# Nanobody design against a Peptoniphilus HTH MerR-type domain

The starting design is a 115-residue nanobody that sits mainly along a helical face of an HTH MerR-type domain-containing protein from Peptoniphilus. All structures and binding effects here are predicted by computation, not measured in a laboratory.

Target sequence, possibly one domain of the protein: MKTLFTREELAARWGYNKSSIQRLEEEGVIHRVKGLVGCKYSLREIEEIENLGRSDFEEVNFIKYQKLENEKDYWKNEYLKLRNAISQSANDLVKVLAEGGLVNEN

Starting nanobody: EVQLVESGGGLVQAGESLRLSCAASGSDEIFNLQGWYRQPPGKQREGVAAILINGDILYAESVKGRFAISKANAKNTVYLQMNSLRPEDTAVYYCKVSRSSTEYWGQGTQVTVSS

The two are predicted to dock like this:
């Protein structure tokens, strides 16, 4: 698999011209691989930069999803608390009725 | 510093279309993300569509097939074509661009879809 890109190849990948790639390098956004003839950029760094944008967009949607999951869990827990309180009250009522009407047989 | 100017919002009927635009001033800048976000009334802001530095396009599931994002590189302008609008698309729509650790937001444009 191709692991090094010339400035021209990276420009084509991203849909910019070579001068735009040079400006990114000058700004420290991407770095040329040292010790090689010509301006070469590593696939690893290229993919890191591409993933920053994807993560930025997906992070916003993930935060919304996580908030919805937290709200669902909150209301599920409130439901379980209510159901348990109702169950306890029902058990207490049954116990009162049994004590008020019958003597235990053992 | 990048300044974003949004336009194209408004009031429309369900089923109609709107086209939003966002122009980045000061602009030879290359962004790792250029996109649209929206905040419905009383809800958290959510991503709508984005174009990544490699040209990949991302959409929220709720807008796939109805919305289309595009850009004009010569003007550093991003467009959002919104078709088959629904009342639930009502929101303030924000343009966002990001570069490395810095993000810039537009002021927002109101889109209201009545039934």
């Amino acid at each position: 698999m191709k692991t090094l890109f010339t400035r021209e190849e990276l420009a084509a990948r991203w849909g910019y011209n070579k001068s735009s790639i040079q400006r990114l390098e000058e700004e420290g956004v991407i770095h040329r691989v040292k010790g090689l003839v010509g301006c070469k950029y590593s696939l690893r760094e290229i993919e890191e930069i591409e993933n920053l944008g994807r993560s930025d967009f997906e992070e916003v949607n993930f935060i919304k999803y996580q908030k919805l999951e937290n709200e669902k869990d909150y209301w599920k827990n409130e439901y379980l608390k209510l159901r348990n309180a109702i169950s306890q009250s029902a058990n207490d009522l049954v116990k009162v009725l049994a004590e008020g009407g019958l003597v235990n047989e053992n | 510093e990048v300044q974003l100017v949004e336009s194209g919002g408004g009031l429309v009927q369900a089923g109609e279309s709107l086209r939003l635009s966002c122009a980045a001033s000061g602009s030879d800048e290359i962004f790792n993300l250029q996109g649209w976000y929206r905040q419905p009334p009383g809800k958290q802001r959510e991503g709508v569509a984005a174009i990544l530095i490699n040209g990949d396009i991302l959409y929220a599931e709720s807008v796939k097939g109805r919305f289309a994002i595009s850009k004009a590189n010569a003007k550093n302008t991003v467009y959002l074509q919104m078709n088959s609008l629904r009342p639930e698309d009502t929101a303030v729509y924000y343009c966002k661009v990001s570069r490395s650790s810095t993000e810039y937001w537009g002021q927002g444009t109101q889109v209201t879809v009545s039934s």

Numbering runs sequentially along each chain, not by an antibody scheme. CDR1 reaches the target's Tyr16, Leu24 and Gly53, while CDR2 covers its Trp14, Ile49, Glu50, Arg54 and Phe57. CDR3 forms salt bridges with target Glu27 and Asp56, and the framework meets the target from Phe57 to Lys67. Every substitution is in the nanobody, and each trial is compared with the working design, the best so far.

## Trial 1

Leu58 to Tyr changes a CDR2 residue lying against target Arg54 and Phe57. The substitution is expected to reduce affinity and is dropped. Tyr keeps both partners and nanobody Asn73 gains contacts, but nanobody Asp56 loses its salt bridge to target Arg54. The larger ring may disturb that pair.

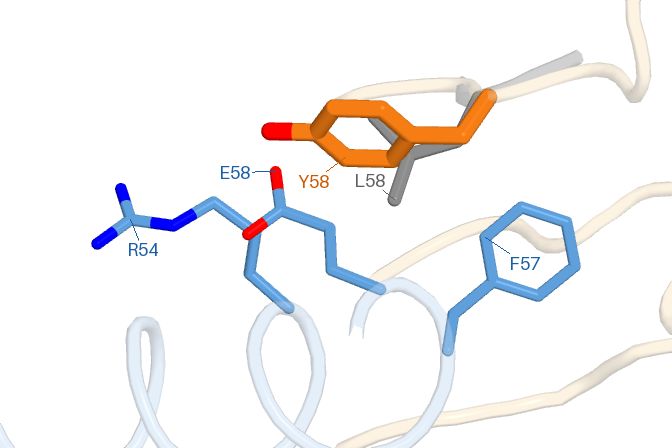
Leu58 to Tyr beside Arg54, Phe57 and Glu58, with the old side chain gray, the new one orange and target residues blue. Only one of the repeated predictions is pictured each time, with dashes for its possible hydrogen bonds; the text follows the consensus of the predictions, so the two can differ.

## Trial 2

This trial combines Leu33 to Met and Gln34 to Met in CDR1 with Ser100 to Pro in CDR3. Leu33 rests on target Gly53, Asp56 and Phe57, while the other two graze target Tyr16 and Val29, respectively. Expected affinity is essentially unchanged, so the working design stays. Met33 only brushes target Leu52 and Met34 has no stable partner, but Pro100 settles against target Val29, perhaps offsetting the losses.

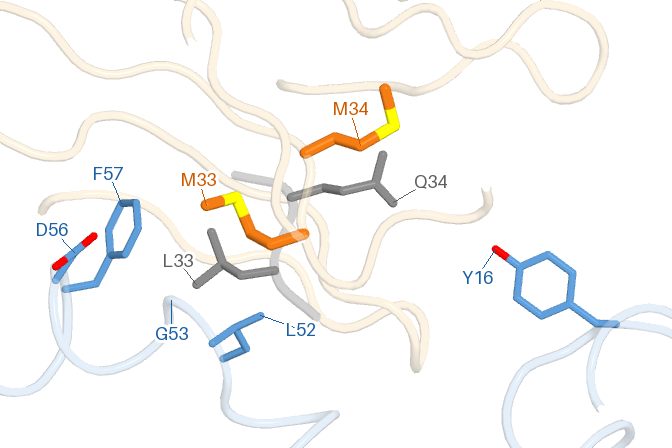
Leu33 to Met and Gln34 to Met near target Tyr16, Leu52, Gly53, Asp56 and Phe57.

## Trial 3

Ile30 to Glu and Leu33 to Ile in CDR1 accompany Asp56 to Thr in CDR2. Ile30 touches target Tyr16, Ser20 and Leu24, Leu33 covers target Gly53, Asp56 and Phe57, and nanobody Asp56 pairs with target Arg54. The set is expected to reduce affinity sharply and is discarded. No reliable binding position emerges. Placing charge on a hydrophobic patch and removing a salt bridge are both plausible causes.

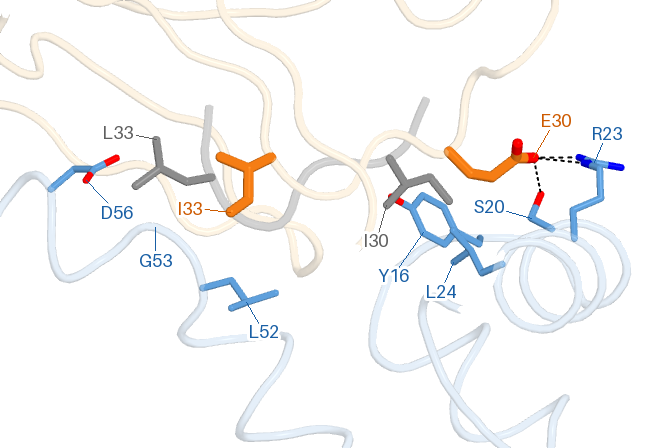
Ile30 to Glu and Leu33 to Ile near target Tyr16, Ser20, Leu24, Gly53 and Asp56.

## Trial 4

The substitutions are Asp28 to Ile, Leu33 to Asn and Tyr59 to Trp. Asp28 makes a backbone hydrogen bond with target Arg23, Leu33 lies on target Gly53, Asp56 and Phe57, and Tyr59 skims that same Phe57. Predicted affinity holds level, and none is kept. Ile28 loses its bond, but Asn33 hydrogen-bonds to the backbone of target Gly53. Nanobody Glu29 also engages target Tyr16 and Arg23, so CDR1 seems to trade contacts evenly.

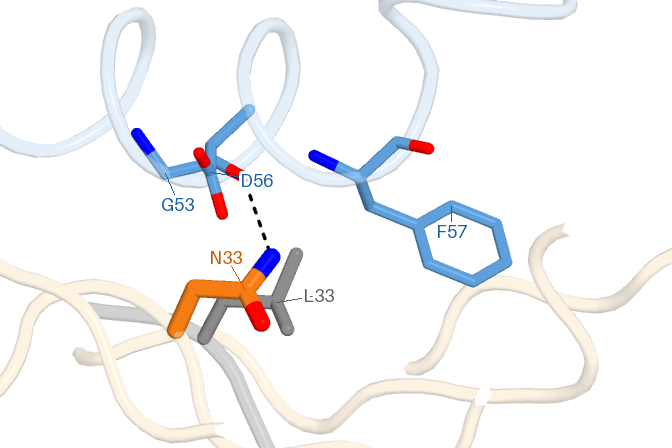
Leu33 to Asn beside target Gly53, Asp56 and Phe57.

## Trial 5

Asn54 to Val alters a CDR2 residue resting on target Glu50. This is expected to reduce affinity, so Asn stays. Val still touches that glutamate, but nanobody Ile53 loses target Ile49. A branched side chain may reshape the loop enough to shift its neighbor.

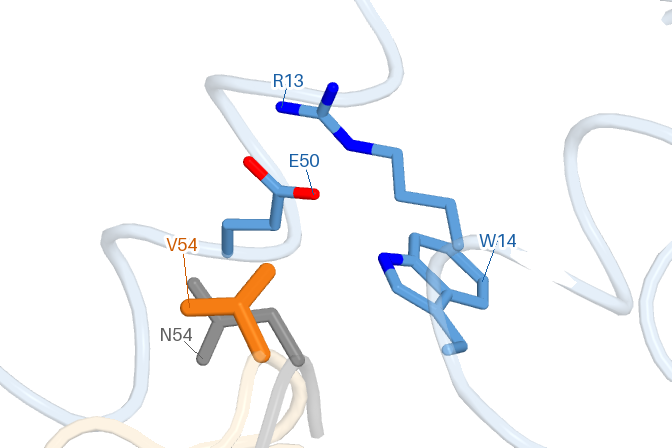
Asn54 to Val near target Arg13, Trp14 and Glu50.

## Trial 6

Ile30 to Val shortens the CDR1 side chain that meets target Tyr16, Ser20 and Leu24. No real change in affinity is expected, and Ile is retained. Val gives up target Ser20 but keeps the two hydrophobic partners, which probably matter more.

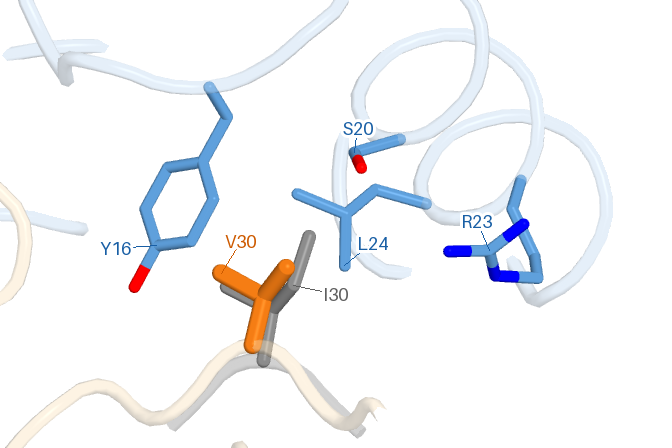
Ile30 to Val among target Tyr16, Ser20, Arg23 and Leu24.

## Trial 7

Asn32 to Tyr, Ile53 to Tyr and Lys96 to Asn alter all three CDRs. Asn32 sits loosely by target Ile49, Leu52 and Gly53. Ile53 nestles against target Trp14, Ile49 and Glu50, and Lys96 forms a salt bridge with target Asp56. Together they are expected to reduce affinity greatly and are rejected. The complex cannot be modelled with confidence, though crowding at 53 or the lost charge at 96 could be responsible.

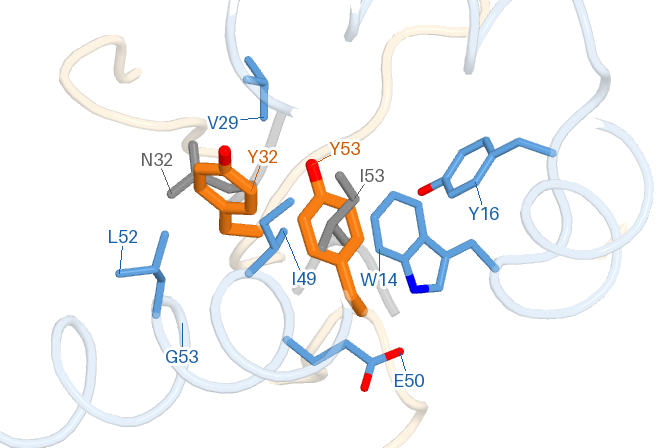
Ile53 to Tyr and Asn32 to Tyr near target Trp14, Val29, Ile49, Glu50 and Leu52.

## Trial 8

Here Ile53 to Ala joins Leu58 to Tyr and Arg99 to Lys. Ile53 contacts target Trp14, Ile49 and Glu50, Leu58 meets target Arg54 and Phe57, and Arg99 in CDR3 pairs with target Glu27. A large reduction in affinity is expected, leaving the working design in place. The binding position is uncertain. Tyr58 was already unfavorable alone, and Ala53 may leave a hydrophobic gap.

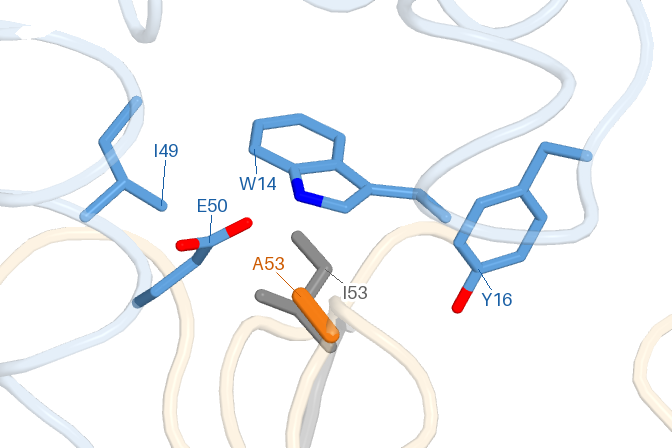
Ile53 to Ala near target Trp14, Tyr16, Ile49 and Glu50.

## Trial 9

Asn32 to Phe replaces the small polar CDR1 residue that only grazes target Ile49, Leu52 and Gly53. It is expected to enhance affinity and enters the working design. The ring lies against target Val29, Ile49 and Leu52, probably burying a hydrophobic patch that Asn left poorly covered.

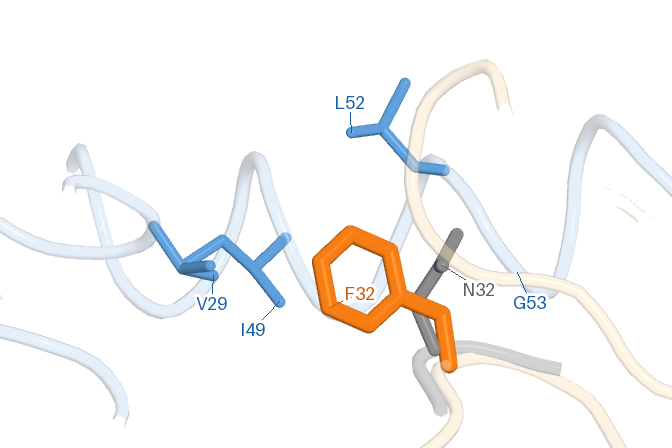
Asn32 to Phe among target Val29, Ile49, Leu52 and Gly53.

## Trial 10

Leu52 to Glu and Ile53 to Met in CDR2 come with Arg99 to Lys. Nanobody Leu52 covers target Gly53 and Arg54, Ile53 meets target Trp14, Ile49 and Glu50, and Arg99 pairs with target Glu27. The combination is expected to reduce affinity severely and is set aside. Without a dependable model the cause is unclear, although Glu52 could be repelled by the nearby target Glu50.

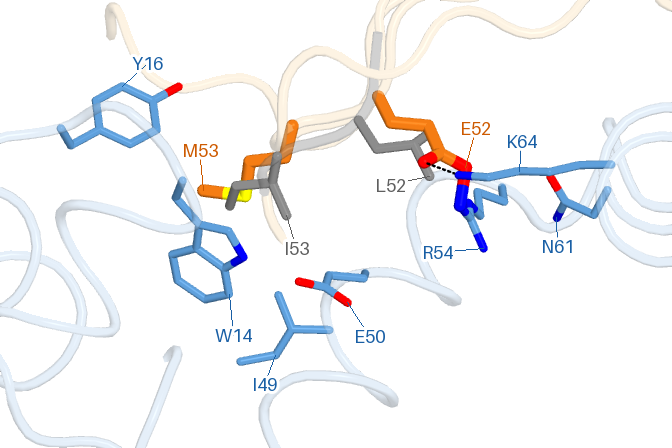
Ile53 to Met and Leu52 to Glu near target Trp14, Ile49, Glu50 and Arg54.

## Trial 11

This trial makes Asp56 to Gln, Leu58 to Gln and Arg99 to Val. The old Asp and Arg form salt bridges with target Arg54 and Glu27, and Leu58 touches target Arg54 and Phe57. Expected affinity falls steeply, and nothing is carried forward. Both bridges disappear, Gln58 keeps only target Phe57, and nanobody Leu33 and Ile53 lose packing. The missing charges probably contribute.

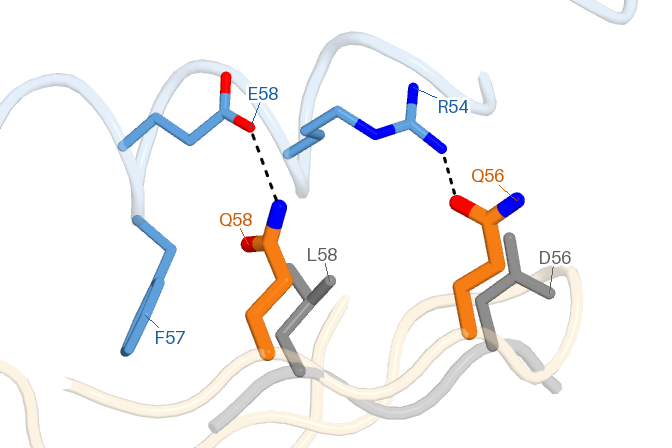
Leu58 to Gln and Asp56 to Gln beside target Arg54, Phe57 and Glu58.

## Trial 12

Ile53 to Leu, Asp56 to Glu and Leu58 to Thr all lie in CDR2. Ile53 touches target Trp14, Ile49 and Glu50, while the other two share target Arg54, with Leu58 also on target Phe57. These are expected to reduce affinity substantially and are dropped. Glu56 preserves the salt bridge, but Leu53 retains only target Trp14 and Thr58 only target Phe57. Poorer packing is the likelier explanation.

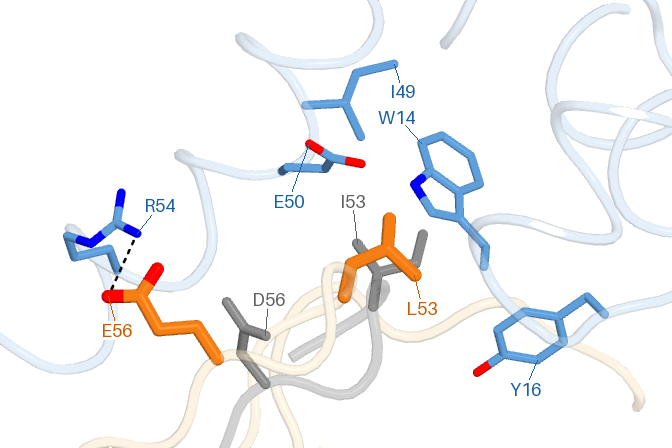
Ile53 to Leu and Asp56 to Glu near target Trp14, Ile49, Glu50 and Arg54.

## Trial 13

Asn54 to Ser shrinks the CDR2 residue on target Glu50. The change is expected to reduce affinity and is not kept. As with Val, that contact survives while nanobody Ile53 loses target Ile49. Since a small polar residue does this too, branching cannot be the whole explanation, and Asn itself may support the loop's shape.

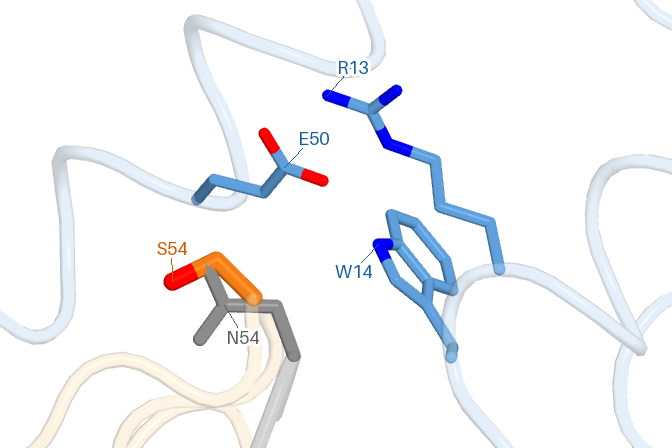
Asn54 to Ser near target Arg13, Trp14 and Glu50.

## Trial 14

Lys96 to Tyr replaces the CDR3 residue that forms a salt bridge with target Asp56. On its own it is expected to reduce affinity sharply, so Lys remains. Tyr makes only glancing contact with the aspartate. The positive charge may be especially useful because nanobody Glu103 also lies near that acidic residue.

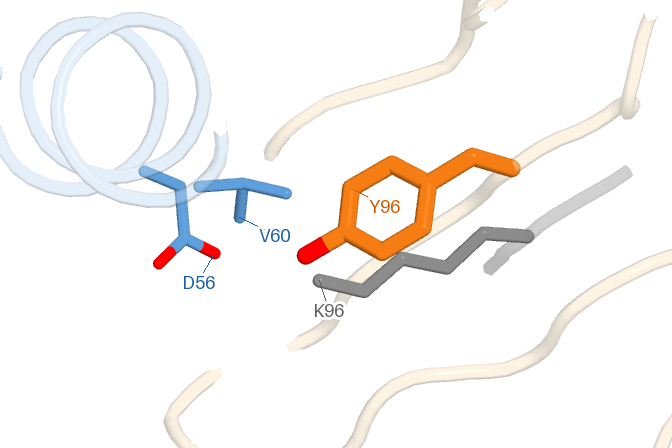
Lys96 to Tyr near target Asp56 and Val60.

## Trial 15

Asp28 to Arg in CDR1 is combined with Leu52 to Ile and Asp56 to Glu in CDR2. In the working design, Asp28 has no lasting contact, Leu52 rests on target Gly53 and Arg54, and Asp56 pairs with that arginine. The set is expected to enhance affinity, and all three are carried forward.

Ile52 adds packing on target Glu50, and Glu56 keeps the salt bridge. Arg28 makes a backbone hydrogen bond with target Arg23, despite their like charges. Framework Asn73 also gains contacts with target Gly15 and Tyr16. Broader coverage may explain the gain, but no single substitution can take the credit.

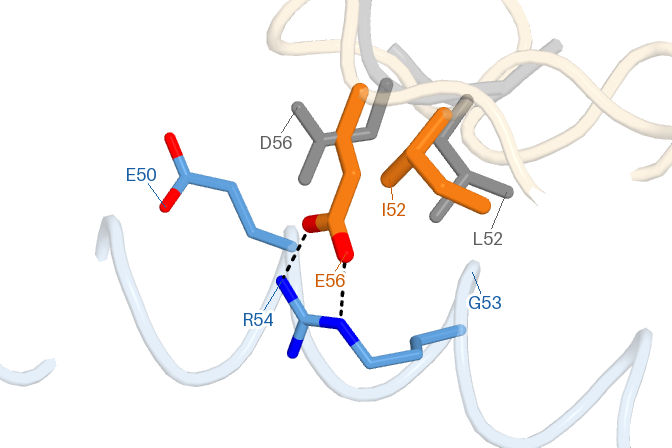
Leu52 to Ile and Asp56 to Glu beside target Glu50, Gly53 and Arg54.

## Trial 16

Leu58 to Ile changes the branching of the CDR2 residue on target Arg54 and Phe57. Expected affinity stays about the same, and Leu is kept. Ile holds both partners, though nanobody Leu33 slips off target Gly53. A similarly sized aliphatic residue appears to serve equally well.

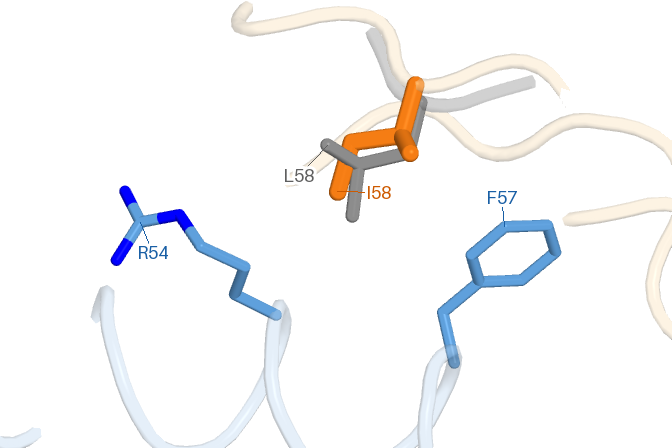
Leu58 to Ile beside target Arg54 and Phe57.

## Trial 17

Ile53 to Met accompanies Lys96 to Leu and Arg99 to Ile. Ile53 meets target Trp14, Ile49 and Glu50. Lys96 and Arg99 pair with target Asp56 and Glu27, and Arg99 also touches target Val29. The trio is expected to reduce affinity greatly and is discarded. Met53 keeps only target Trp14, and both CDR3 salt bridges vanish. A new bridge from nanobody Arg28 to target Glu27 apparently cannot compensate.

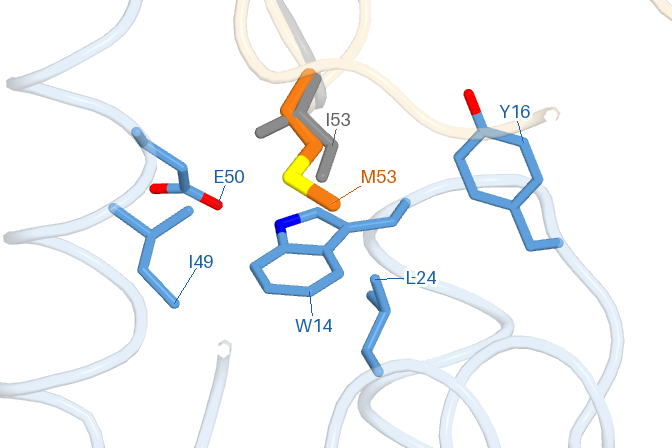
Ile53 to Met near target Trp14, Tyr16, Leu24, Ile49 and Glu50.

## Trial 18

The substitutions are Ile52 to Lys, Glu56 to Asp and Ser100 to Pro. Ile52 covers target Glu50, Gly53 and Arg54, Glu56 pairs with that arginine, and Ser100 has no consistent partner. Affinity is expected to drop steeply, so the working design stands. Lys52 hydrogen-bonds to target Glu50 and Asn51, and Pro100 gains packing, but the salt bridge is gone and nanobody Leu33 and Ile53 lose contacts. Asp56 formed that bridge in earlier designs, so the positive charge of Lys52 beside target Arg54 is a plausible cause.

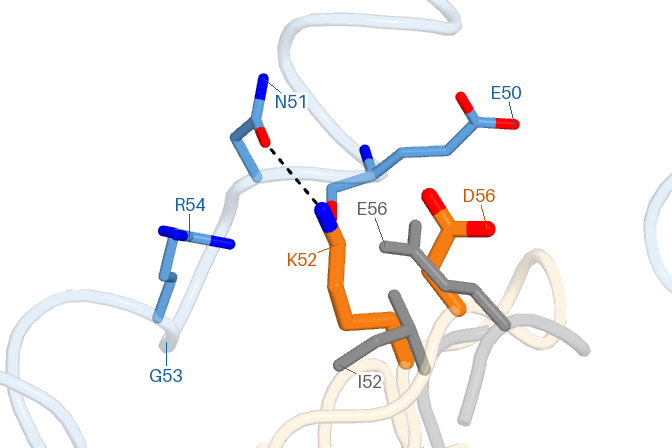
Ile52 to Lys and Glu56 to Asp near target Glu50, Asn51, Gly53 and Arg54.

## Trial 19

Ile53 to Phe is tested with Lys96 to Asn and Arg99 to Leu. Ile53 lies against target Trp14, Ile49 and Glu50, while Lys96 and Arg99 pair with target Asp56 and Glu27. This set is expected to reduce affinity severely and is rejected. No trustworthy binding position is found. Removing both CDR3 charges probably hurts, and the effect of Phe53 cannot be separated from that.

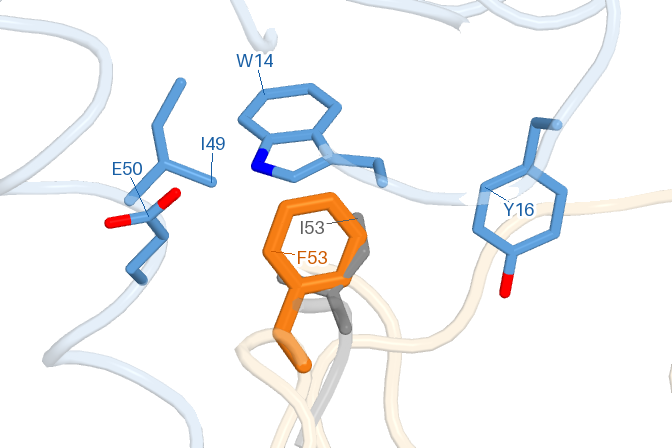
Ile53 to Phe near target Trp14, Tyr16, Ile49 and Glu50.

## The final design and what this target wants

The best design comes from trial 15 and carries Asp28 to Arg, Asn32 to Phe, Leu52 to Ile and Asp56 to Glu. Its interface is modelled with confidence, and its expected affinity is far above that of the starting design.

Final nanobody: EVQLVESGGGLVQAGESLRLSCAASGSREIFFLQGWYRQPPGKQREGVAAIIINGEILYAESVKGRFAISKANAKNTVYLQMNSLRPEDTAVYYCKVSRSSTEYWGQGTQVTVSS

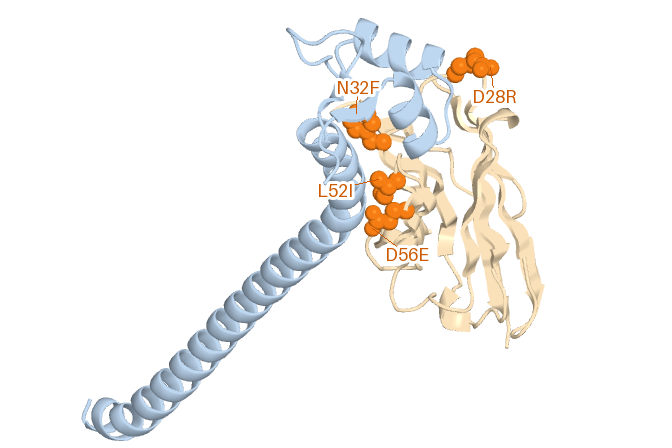
The final complex, with the target pale blue, the nanobody pale orange and the side chains that differ from the start as orange spheres.

The predictions favor hydrophobic coverage by CDR1 and CDR2. Phe32 on target Val29, Ile49 and Leu52 is the only gain traced to a single substitution. Nanobody position 30 accepts Ile or Val, 58 accepts Leu or Ile, and 52 does well with an aliphatic residue. Position 33 appears more forgiving. Ile53 is best kept against target Trp14 and Ile49, with Asn54 beside it, although Ile53 was only ever replaced in combinations.

They also favor matched charges: Lys96 against target Asp56, an acidic residue at nanobody 56 against target Arg54 and, less certainly, Arg99 against target Glu27. The framework contacts, including Tyr37 on target Phe57 and Glu46 on target Lys64, remain untested.

The predictions argue against removing the charge at nanobody position 96, placing Tyr at 58, or using Val or Ser at 54. Charged residues at 30 or 52 also look risky, though that evidence comes only from combined substitutions.